The target is a bacterial bAvd-like domain-containing protein, and the sequence shown may be just one domain of it. The binder is a 121-residue nanobody (VHH). Residues are numbered sequentially along each chain, not by an antibody scheme.

Target sequence: MKESPIFVKTFDLLKWVIGHTEKFPKTQRFFLAKRINDALFDFYELIGEAAKIKERQIVLLQQADVRLQRLKHYFRLALELRYVSFDQYTFLVKDAGEVGRLLGGWMKSLDNTRNHREGGSAGQR

Starting nanobody: QVQLVESGGGSVQAGGSLRLSCAASGYTDSYITMAWFRQAPGKGDERVAVILKVDGLTNYADSVKGRFTISQDNAKNTVYLQMNSLKPEDTALYYCASGNIDSGGEWIYNWGQGTQVTVSS

Backbone model:
């Protein structure tokens, strides 16, 4: 029984991110660390909902994409505040990029299905 | 496979400047960072500067901060190292490296052959 790659990679990214944000200065654990963790937990929850709720899949995945962008932006702030290293930031960007490509592929598959359901040729792009 | 070719090395007096270039060819979409390393005689390798391809974010070793600047021209697939206020301690073989992460999460580097920089007092 194999989980979809996007769920496996996101869970691994969660473990990695939490391992770093828990080491932030105490003053930031309820602020920047929380913002970072929330973005990734929200992403994981949104893709989970999209897998179960067919009629809202595309909207949920679009909302997930927003959370992924927030994650990258807040991690960039952590880098500039020197809470993470350049190499740690680079790893995050690479891993989040891989998750983003999987998300993009999922959204494209839903667009193709919607276009074929009506039997029309509209939306060919 | 990325191929890297360095140029711009040479001899200069202390206080002088040099500009190194690193031209990348082949699968230039396969790397996420470019870095400059140096190896002085009898010493280990030191990463002196690194640049993230996607957004141009940079990082420097403390030994060169404020004196060296890494930059990129993505249209030419070329990375530069501007070295100012050179010191005899900067004498080393300078080489560029492209970095990526393999499927197992390990950093993989592809290395150039290097260009010699010699700083005389």
């Amino acid at each position: 029984m194999k989980e979809s790659p996007i769920f496996v990679k996101t869970f691994d990214l969660l473990k990695w991110v939490i391992g770093h944000t828990e080491k932030f200065p105490k003053t930031q654990r309820f602020f920047l660390a929380k913002r970072i963790n929330d973005a990734l937990f929200d992403f994981y929850e949104l893709i989970g909902e999209a897998a179960k709720i067919k009629e809202r899949q595309i909207v949920l995945l679009q909302q997930a994409d927003v959370r992924l962008q927030r994650l990258k932006h807040y991690f960039r702030l952590a880098l500039e505040l020197r809470y993470v290293s350049f190499d740690q930031y680079t790893f995050l960007v690479k891993d989040a990029g891989e998750v983003g490509r999987l998300l993009g592929g999922w959204m494209k598959s839903l667009d193709n299905t919607r276009n074929h359901r009506e039997g029309g040729s509209a939306g060919q792009r | 496979q990325v191929q890297l070719v360095e140029s711009g090395g040479g001899s200069v007096q202390a206080g002088g400047s040099l500009r190194l270039s690193c031209a990348a060819s082949g699968y230039t979409d396969s790397y996420i960072t470019m870095a400059w390393f140096r190896q002085a005689p009898g010493k280990g390798d030191e990463r002196v500067a690194v640049i993230l391809k996607v957004d141009g974010l940079t990082n420097y070793a403390d030994s060169v901060k404020g004196r060296f600047t890494i930059s990129q021209d993505n249209a030419k697939n070329t990375v530069y190292l501007q070295m100012n206020s050179l010191k005899p301690e900067d004498t080393a073989l300078y080489y560029c490296a492209s970095g990526n992460i393999d499927s197992g999460g390990e950093w993989i580097y592809n290395w150039g052959q290097g260009t010699q920089v010699t700083v005389s007092s």

The site considered here is helical. It includes Asp12, Trp16, Arg76, Leu79 and much of the stretch from Phe86 to Arg101, and so mixes aromatic, aliphatic and charged side chains. All structures and effects on binding come from computation, not experiment. The starting design, which the model cannot place on the target with confidence, is the initial running best.

## Step 1: I101F

With I101F in CDR3, the nanobody is predicted to bind more weakly. Phenylalanine replaces a branched aliphatic side chain with a larger, flat ring. Neither design has a reliable pose, so contacts cannot explain the difference, and the starting design is kept.

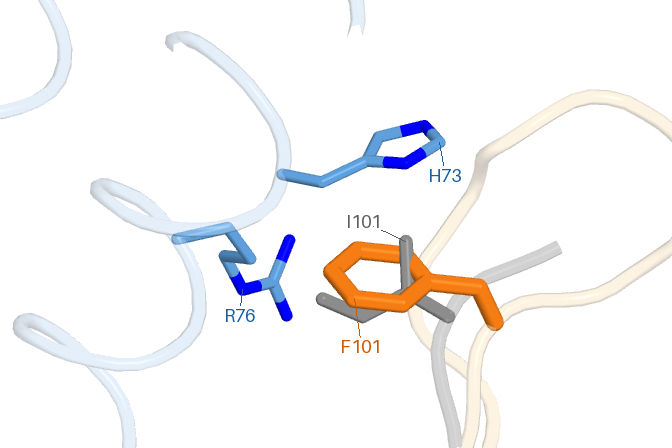
I101F near target His73 and Arg76, with the old side chain in gray, the new one in orange and target residues in blue. In every panel, a dashed line is a polar contact in that particular model; the text counts only contacts that most of the models share.

## Step 2: L57W/I101D

The calculation disfavors L57W/I101D. The pair puts a bulky indole in CDR2 and a negative charge in CDR3, but the placement remains uncertain and neither can be singled out. The running best is unchanged.

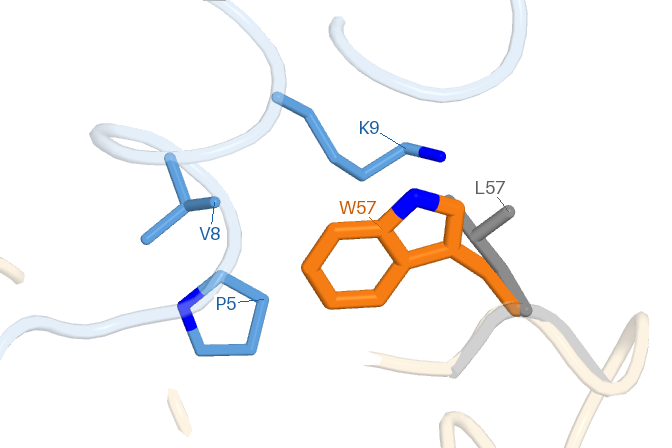
L57W, shown with target Pro5, Val8 and Lys9.

## Step 3: S103M

S103M, in CDR3, sends computed binding up sharply. The nanobody now has a defined pose, in which its Met103 packs against target Asp12, Trp16 and Phe91 and forms a backbone hydrogen bond to Trp16. A long, flexible, nonpolar side chain can mold itself to aromatic rings that serine is probably too short to reach. S103M is carried forward.

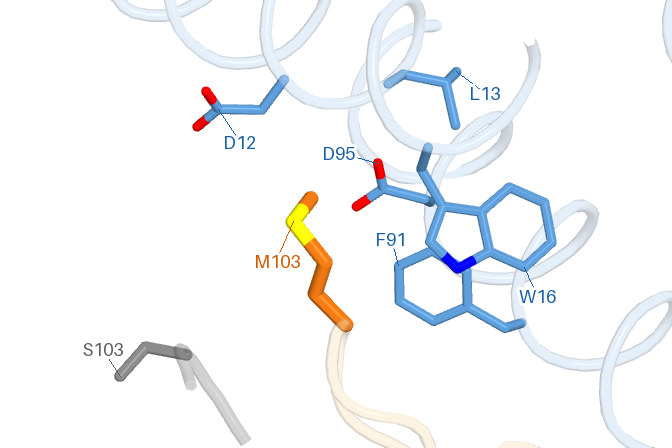
S103M among target Asp12, Leu13, Trp16, Phe91 and Asp95.

## Step 4: D102N

Adding D102N gives a design that is predicted to bind more tightly. This CDR3 residue only grazes target Phe91 before and after, so its contacts do not explain the gain. Removing a negative charge while keeping the shape may suit a loop that lies near target Asp12 and Asp87. D102N joins the running best.

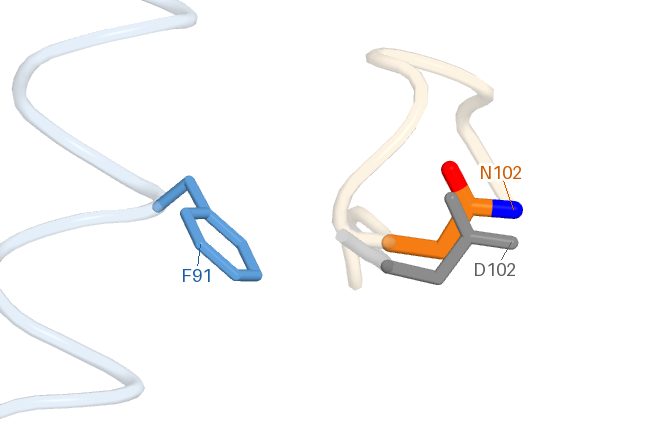
D102N beside target Phe91.

## Step 5: N102D/M103P

Computed binding falls steeply with N102D/M103P. Neither position stays in steady contact with the target, and binder Ile101 no longer packs against target Asp87. Binder Lys65 also comes close to the like-charged target Arg82. Proline lacks methionine's reach and constrains the backbone, which plausibly adds to the cost of undoing step 4. Both substitutions are dropped.

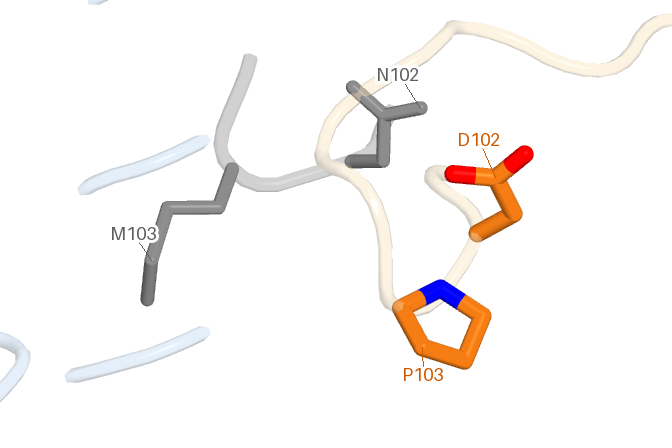
Close-up of M103P and N102D, with no target residue near enough to be drawn.

## Step 6: L52H/I101D/N102W/M103L

The combination L52H/I101D/N102W/M103L is strongly disfavored. In the running best, CDR2 Leu52 rests on target Tyr89 and Val93. Binder Ile101 lies against target Asp87, Thr90 and Phe91, with a backbone hydrogen bond to Lys94. The variant makes both positions polar, reshapes the next two CDR3 residues and has no dependable pose. The loss cannot be apportioned, and none of the four is kept.

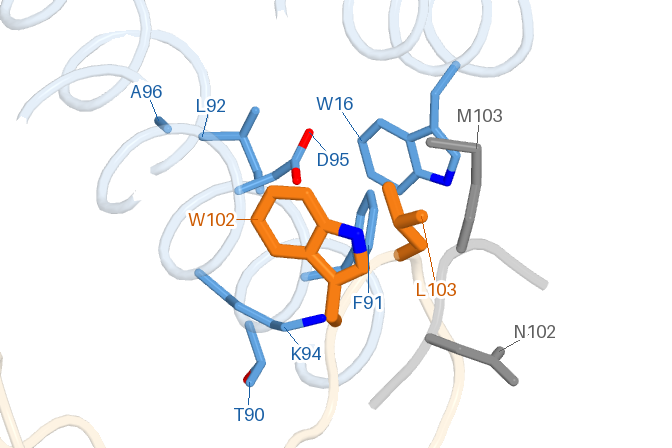
N102W and M103L, with target residues including Trp16, Thr90, Phe91 and Lys94.

## Step 7: I32T/D55E/L57V/N100Y

I32T/D55E/L57V/N100Y leaves computed binding about the same. In CDR1, Thr32 keeps isoleucine's contact with target Lys94 but not with Thr90. In CDR2, Glu55 trades aspartate's hydrogen bond to target Tyr89 for packing on Val93, while Val57 retains leucine's partners, Arg76, Phe86 and Tyr89. Tyr100 in CDR3 lies against target Lys94, as asparagine did.

Elsewhere, binder Leu52 shifts from target Val93 toward Phe86 and Thr90, and the backbone hydrogen bonds of binder Ile101 and Met103 disappear. Gains and losses may cancel, and the running best stays.

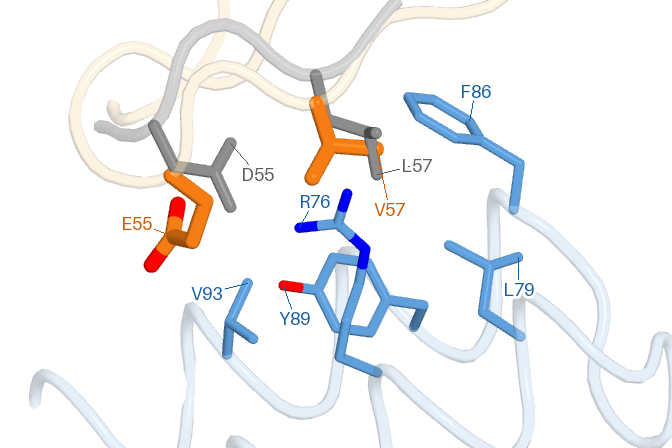
L57V and D55E, with target Arg76, Leu79, Phe86, Tyr89 and Val93.

## Step 8: I101Y

With I101Y, the design is predicted to bind much more weakly. The model no longer settles on a pose, so the isoleucine's contacts with target Asp87, Thr90, Phe91 and Lys94 have no clear replacement. The larger ring may be hard to accommodate with the surrounding binder residues as they stand. Ile101 is retained.

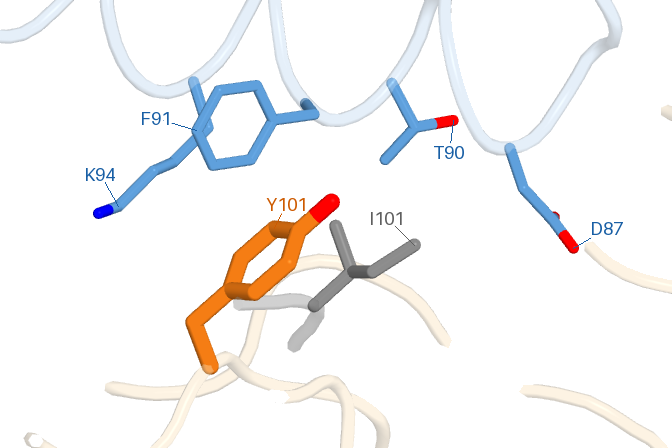
I101Y, with target Asp87, Thr90, Phe91 and Lys94.

## Step 9: M103I/W107R

The calculation strongly disfavors M103I/W107R. Besides replacing methionine with a shorter, branched residue, it removes CDR3 Trp107, which hydrogen-bonds to target Asp87 and packs on Asp87 and Thr90. Arginine could in principle pair with the aspartate, but no reliable pose emerges. Either change could be responsible, and both are discarded.

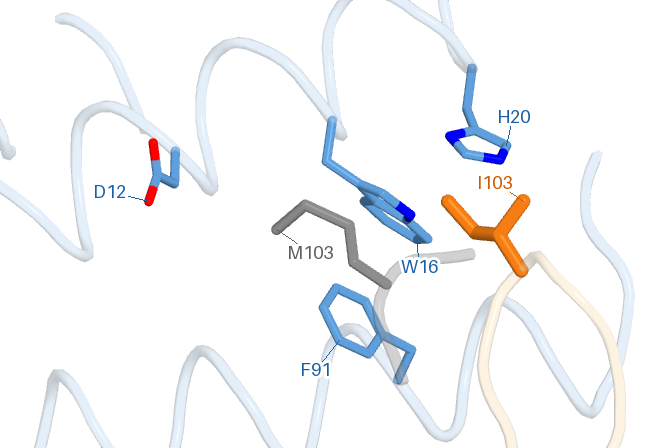
M103I, with target Asp12, Trp16, His20 and Phe91.

## Step 10: V54H/I101R

For V54H/I101R, computed binding drops a long way. CDR2 Val54 only brushes target Val93, whereas binder Ile101 sits in the middle of the interface. A long cationic side chain may fit poorly between target Phe91 and Lys94, although the variant's pose is uncertain and the histidine may contribute. The running best stands.

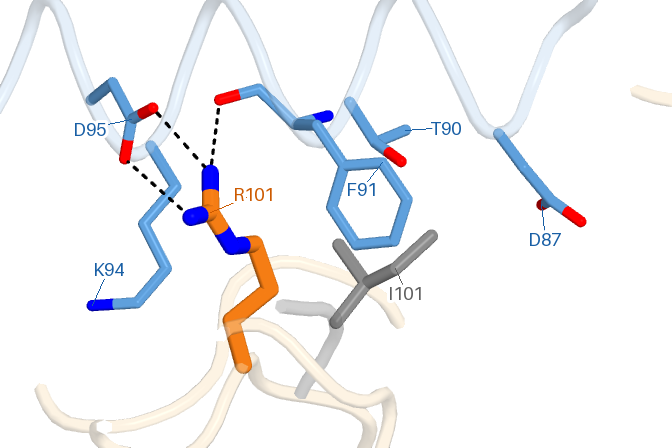
I101R, with target Asp87, Thr90, Phe91, Lys94 and Asp95.

## Step 11: N100E

N100E is predicted to weaken binding. Like asparagine, the glutamate packs against target Lys94, but it forms no salt bridge, and the backbone hydrogen bond from binder Ile101 to that lysine is lost. In this setting the new charge seems to gain too little to offset that loss. Asn100 stays.

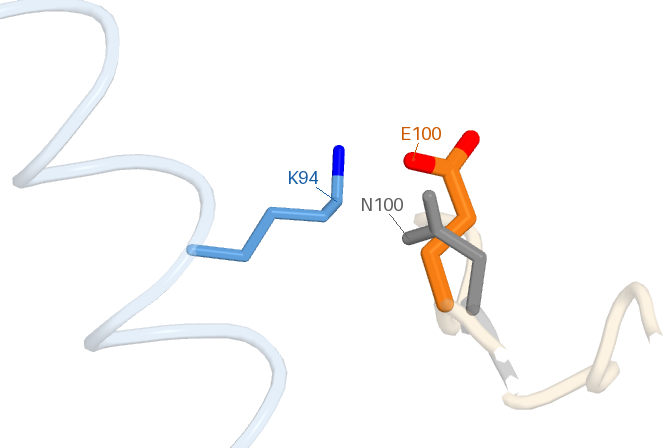
N100E beside target Lys94.

## Step 12: M103S

Computed binding goes down with the reversion M103S. Serine makes no lasting contact where methionine reached target Asp12, Trp16 and Phe91, and binder Ile101 loses its packing on target Asp87. This single substitution supports the reading of step 3 and suggests that methionine also helps seat the rest of the loop. Met103 is kept.

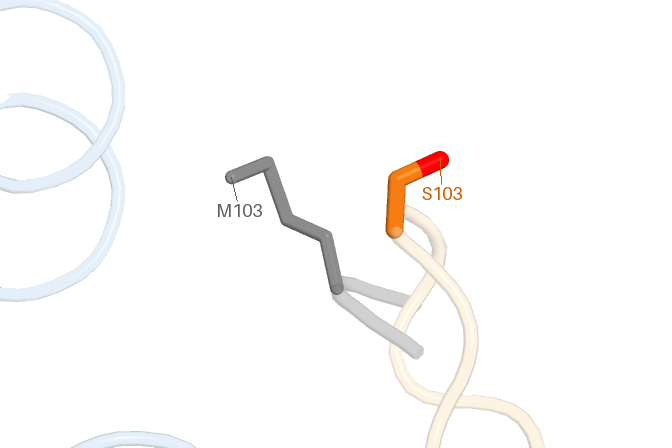
Close-up of M103S, with no target residue within drawing range.

## Step 13: T28I/M34V/N100E/I101Y

The calculation favors T28I/M34V/N100E/I101Y. Binder Glu100 now forms a salt bridge with target Lys94 as well as packing against it. Binder Tyr101 lies on target Asp87, Gln88 and Phe91, giving up isoleucine's Thr90 contact and backbone hydrogen bond.

Positions 28 and 34 make no steady target contact before or after, yet their loop, CDR1, engages differently. Binder Asp29 gains a salt bridge with target Arg101, and binder Tyr31 packs on target Val93 and Lys94. Meanwhile binder Ile32 leaves target Thr90 and Lys94, and Met103 loses its backbone hydrogen bond.

N100E and I101Y are each disfavored alone, so their effects evidently depend on context. They may accommodate each other, or the CDR1 substitutions may reposition the loops. All four are carried forward, with none credited individually.

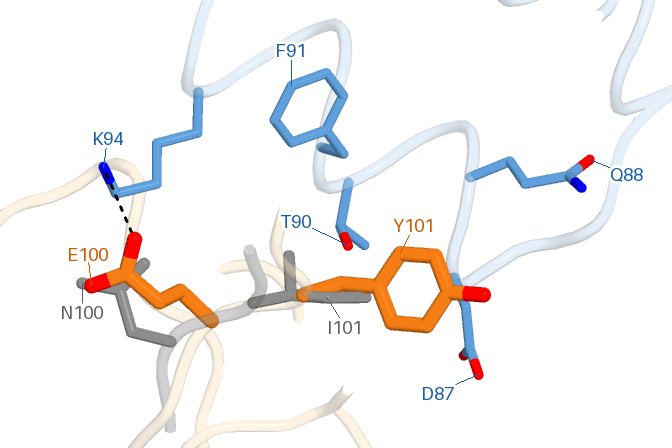
I101Y and N100E, with target Asp87, Gln88, Thr90, Phe91 and Lys94.

## Step 14: L57F/N59S/Y101F/N102R

The L57F/N59S/Y101F/N102R variant is predicted to bind far more weakly. In the running best, CDR2 Leu57 packs on target Arg76, Phe86 and Tyr89, and Asn59 also rests on Phe86. The variant resizes both, removes the hydroxyl from binder Tyr101 and adds a positive charge next to it. Without a trustworthy pose the cause is unresolved, and the set is dropped.

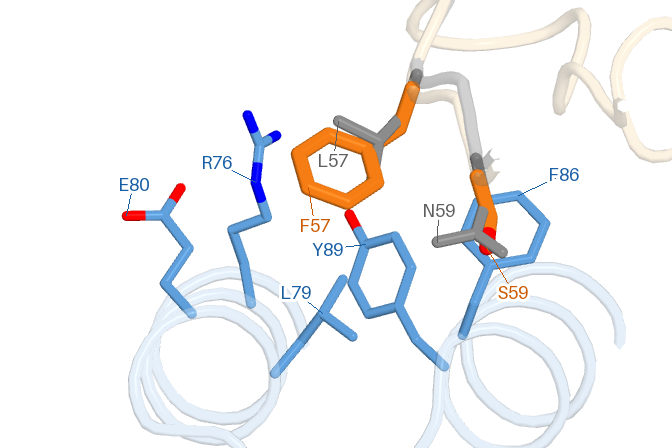
L57F and N59S, with target Arg76, Leu79, Glu80, Phe86 and Tyr89.

## Step 15: S30K/V50I

Computed binding rises with S30K/V50I. CDR2 Ile50 packs on target Phe86 as valine did, and its extra carbon may fill the space against the ring better. CDR1 Lys30, like serine, makes only glancing contact with target Arg101. Because the partners are unchanged, the contacts do not show which substitution helps. Both enter the running best.

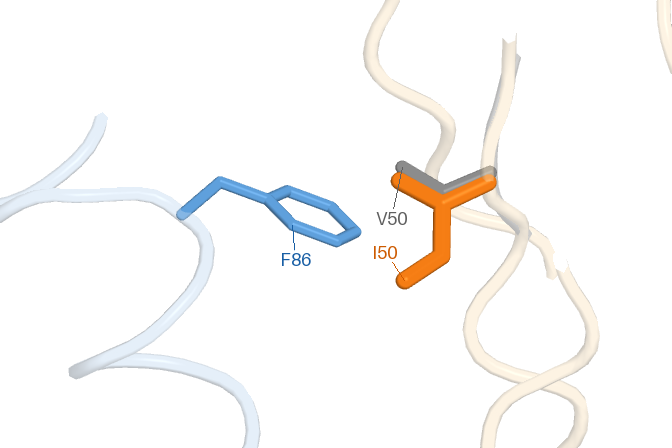
V50I beside target Phe86.

## Step 16: L52V/N59D

L52V/N59D is heavily disfavored by the calculation, and the pose becomes uncertain. Valine may be too short to span target Tyr89, Thr90 and Val93 as binder Leu52 does, while aspartate puts a charge where binder Asn59 meets the nonpolar ring of target Phe86. The two effects are not separated, and neither substitution is kept.

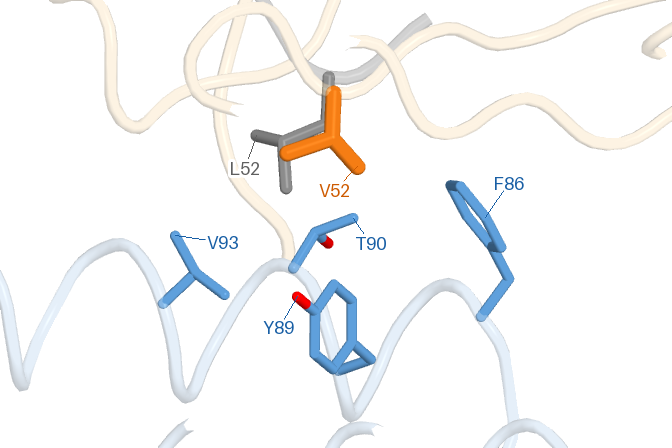
L52V, with target Phe86, Tyr89, Thr90 and Val93.

## What the predictions favor

The best design overall is that of step 15, carrying T28I/S30K/M34V/V50I/N100E/I101Y/D102N/M103 in place of the starting residues, with the methionine introduced by S103M. It has a confidently modelled interface and is predicted to bind much more tightly than the start.

Final nanobody: QVQLVESGGGSVQAGGSLRLSCAASGYIDKYITVAWFRQAPGKGDERVAIILKVDGLTNYADSVKGRFTISQDNAKNTVYLQMNSLKPEDTALYYCASGEYNMGGEWIYNWGQGTQVTVSS

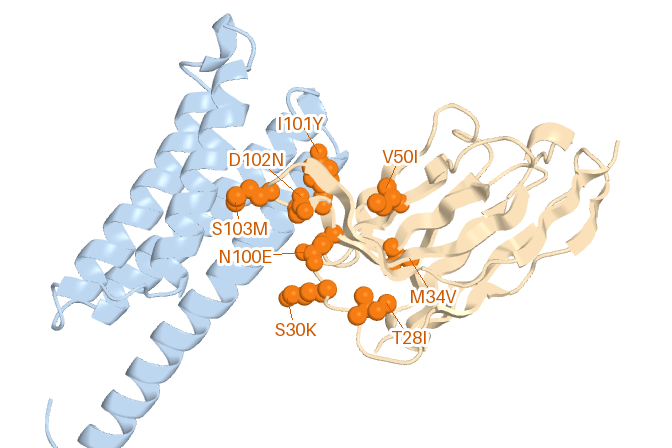
The final complex, with the target in pale blue, the binder in pale orange and side chains that differ from the start as orange spheres.

The clearest preference is for a long, flexible, nonpolar residue at binder position 103, where methionine meets target Asp12, Trp16 and Phe91. Beside it, neutral asparagine is favored over aspartate at 102. CDR2 covers a second aromatic patch, around target Phe86 and Tyr89, with aliphatic Ile50, Leu52 and Leu57 and uncharged Asn59, while binder Thr33 and Tyr31 extend the packing to target Thr90, Val93 and Lys94.

Complementary charges accompany this packing. Binder Asp29 pairs with target Arg101, binder Glu100 with target Lys94, and framework Arg47 with target Asp87. Binder Trp107 and Asp55 hydrogen-bond to target Asp87 and Tyr89, respectively. These roles are read from the model and are not established by isolated substitutions. Glu100 and Tyr101, which rests on target Asp87 and Gln88, are favored only together and alongside Ile28 and Val34.

The predictions argue against shortening position 103 to serine and against introducing Glu100 or an aromatic residue at 101 alone. With less certainty, since these changes appear only in combinations, they also discourage proline or branched residues at 103, a charge at 59 or 101, a smaller or polar residue at 52, a large ring at 57, and the replacement of Trp107.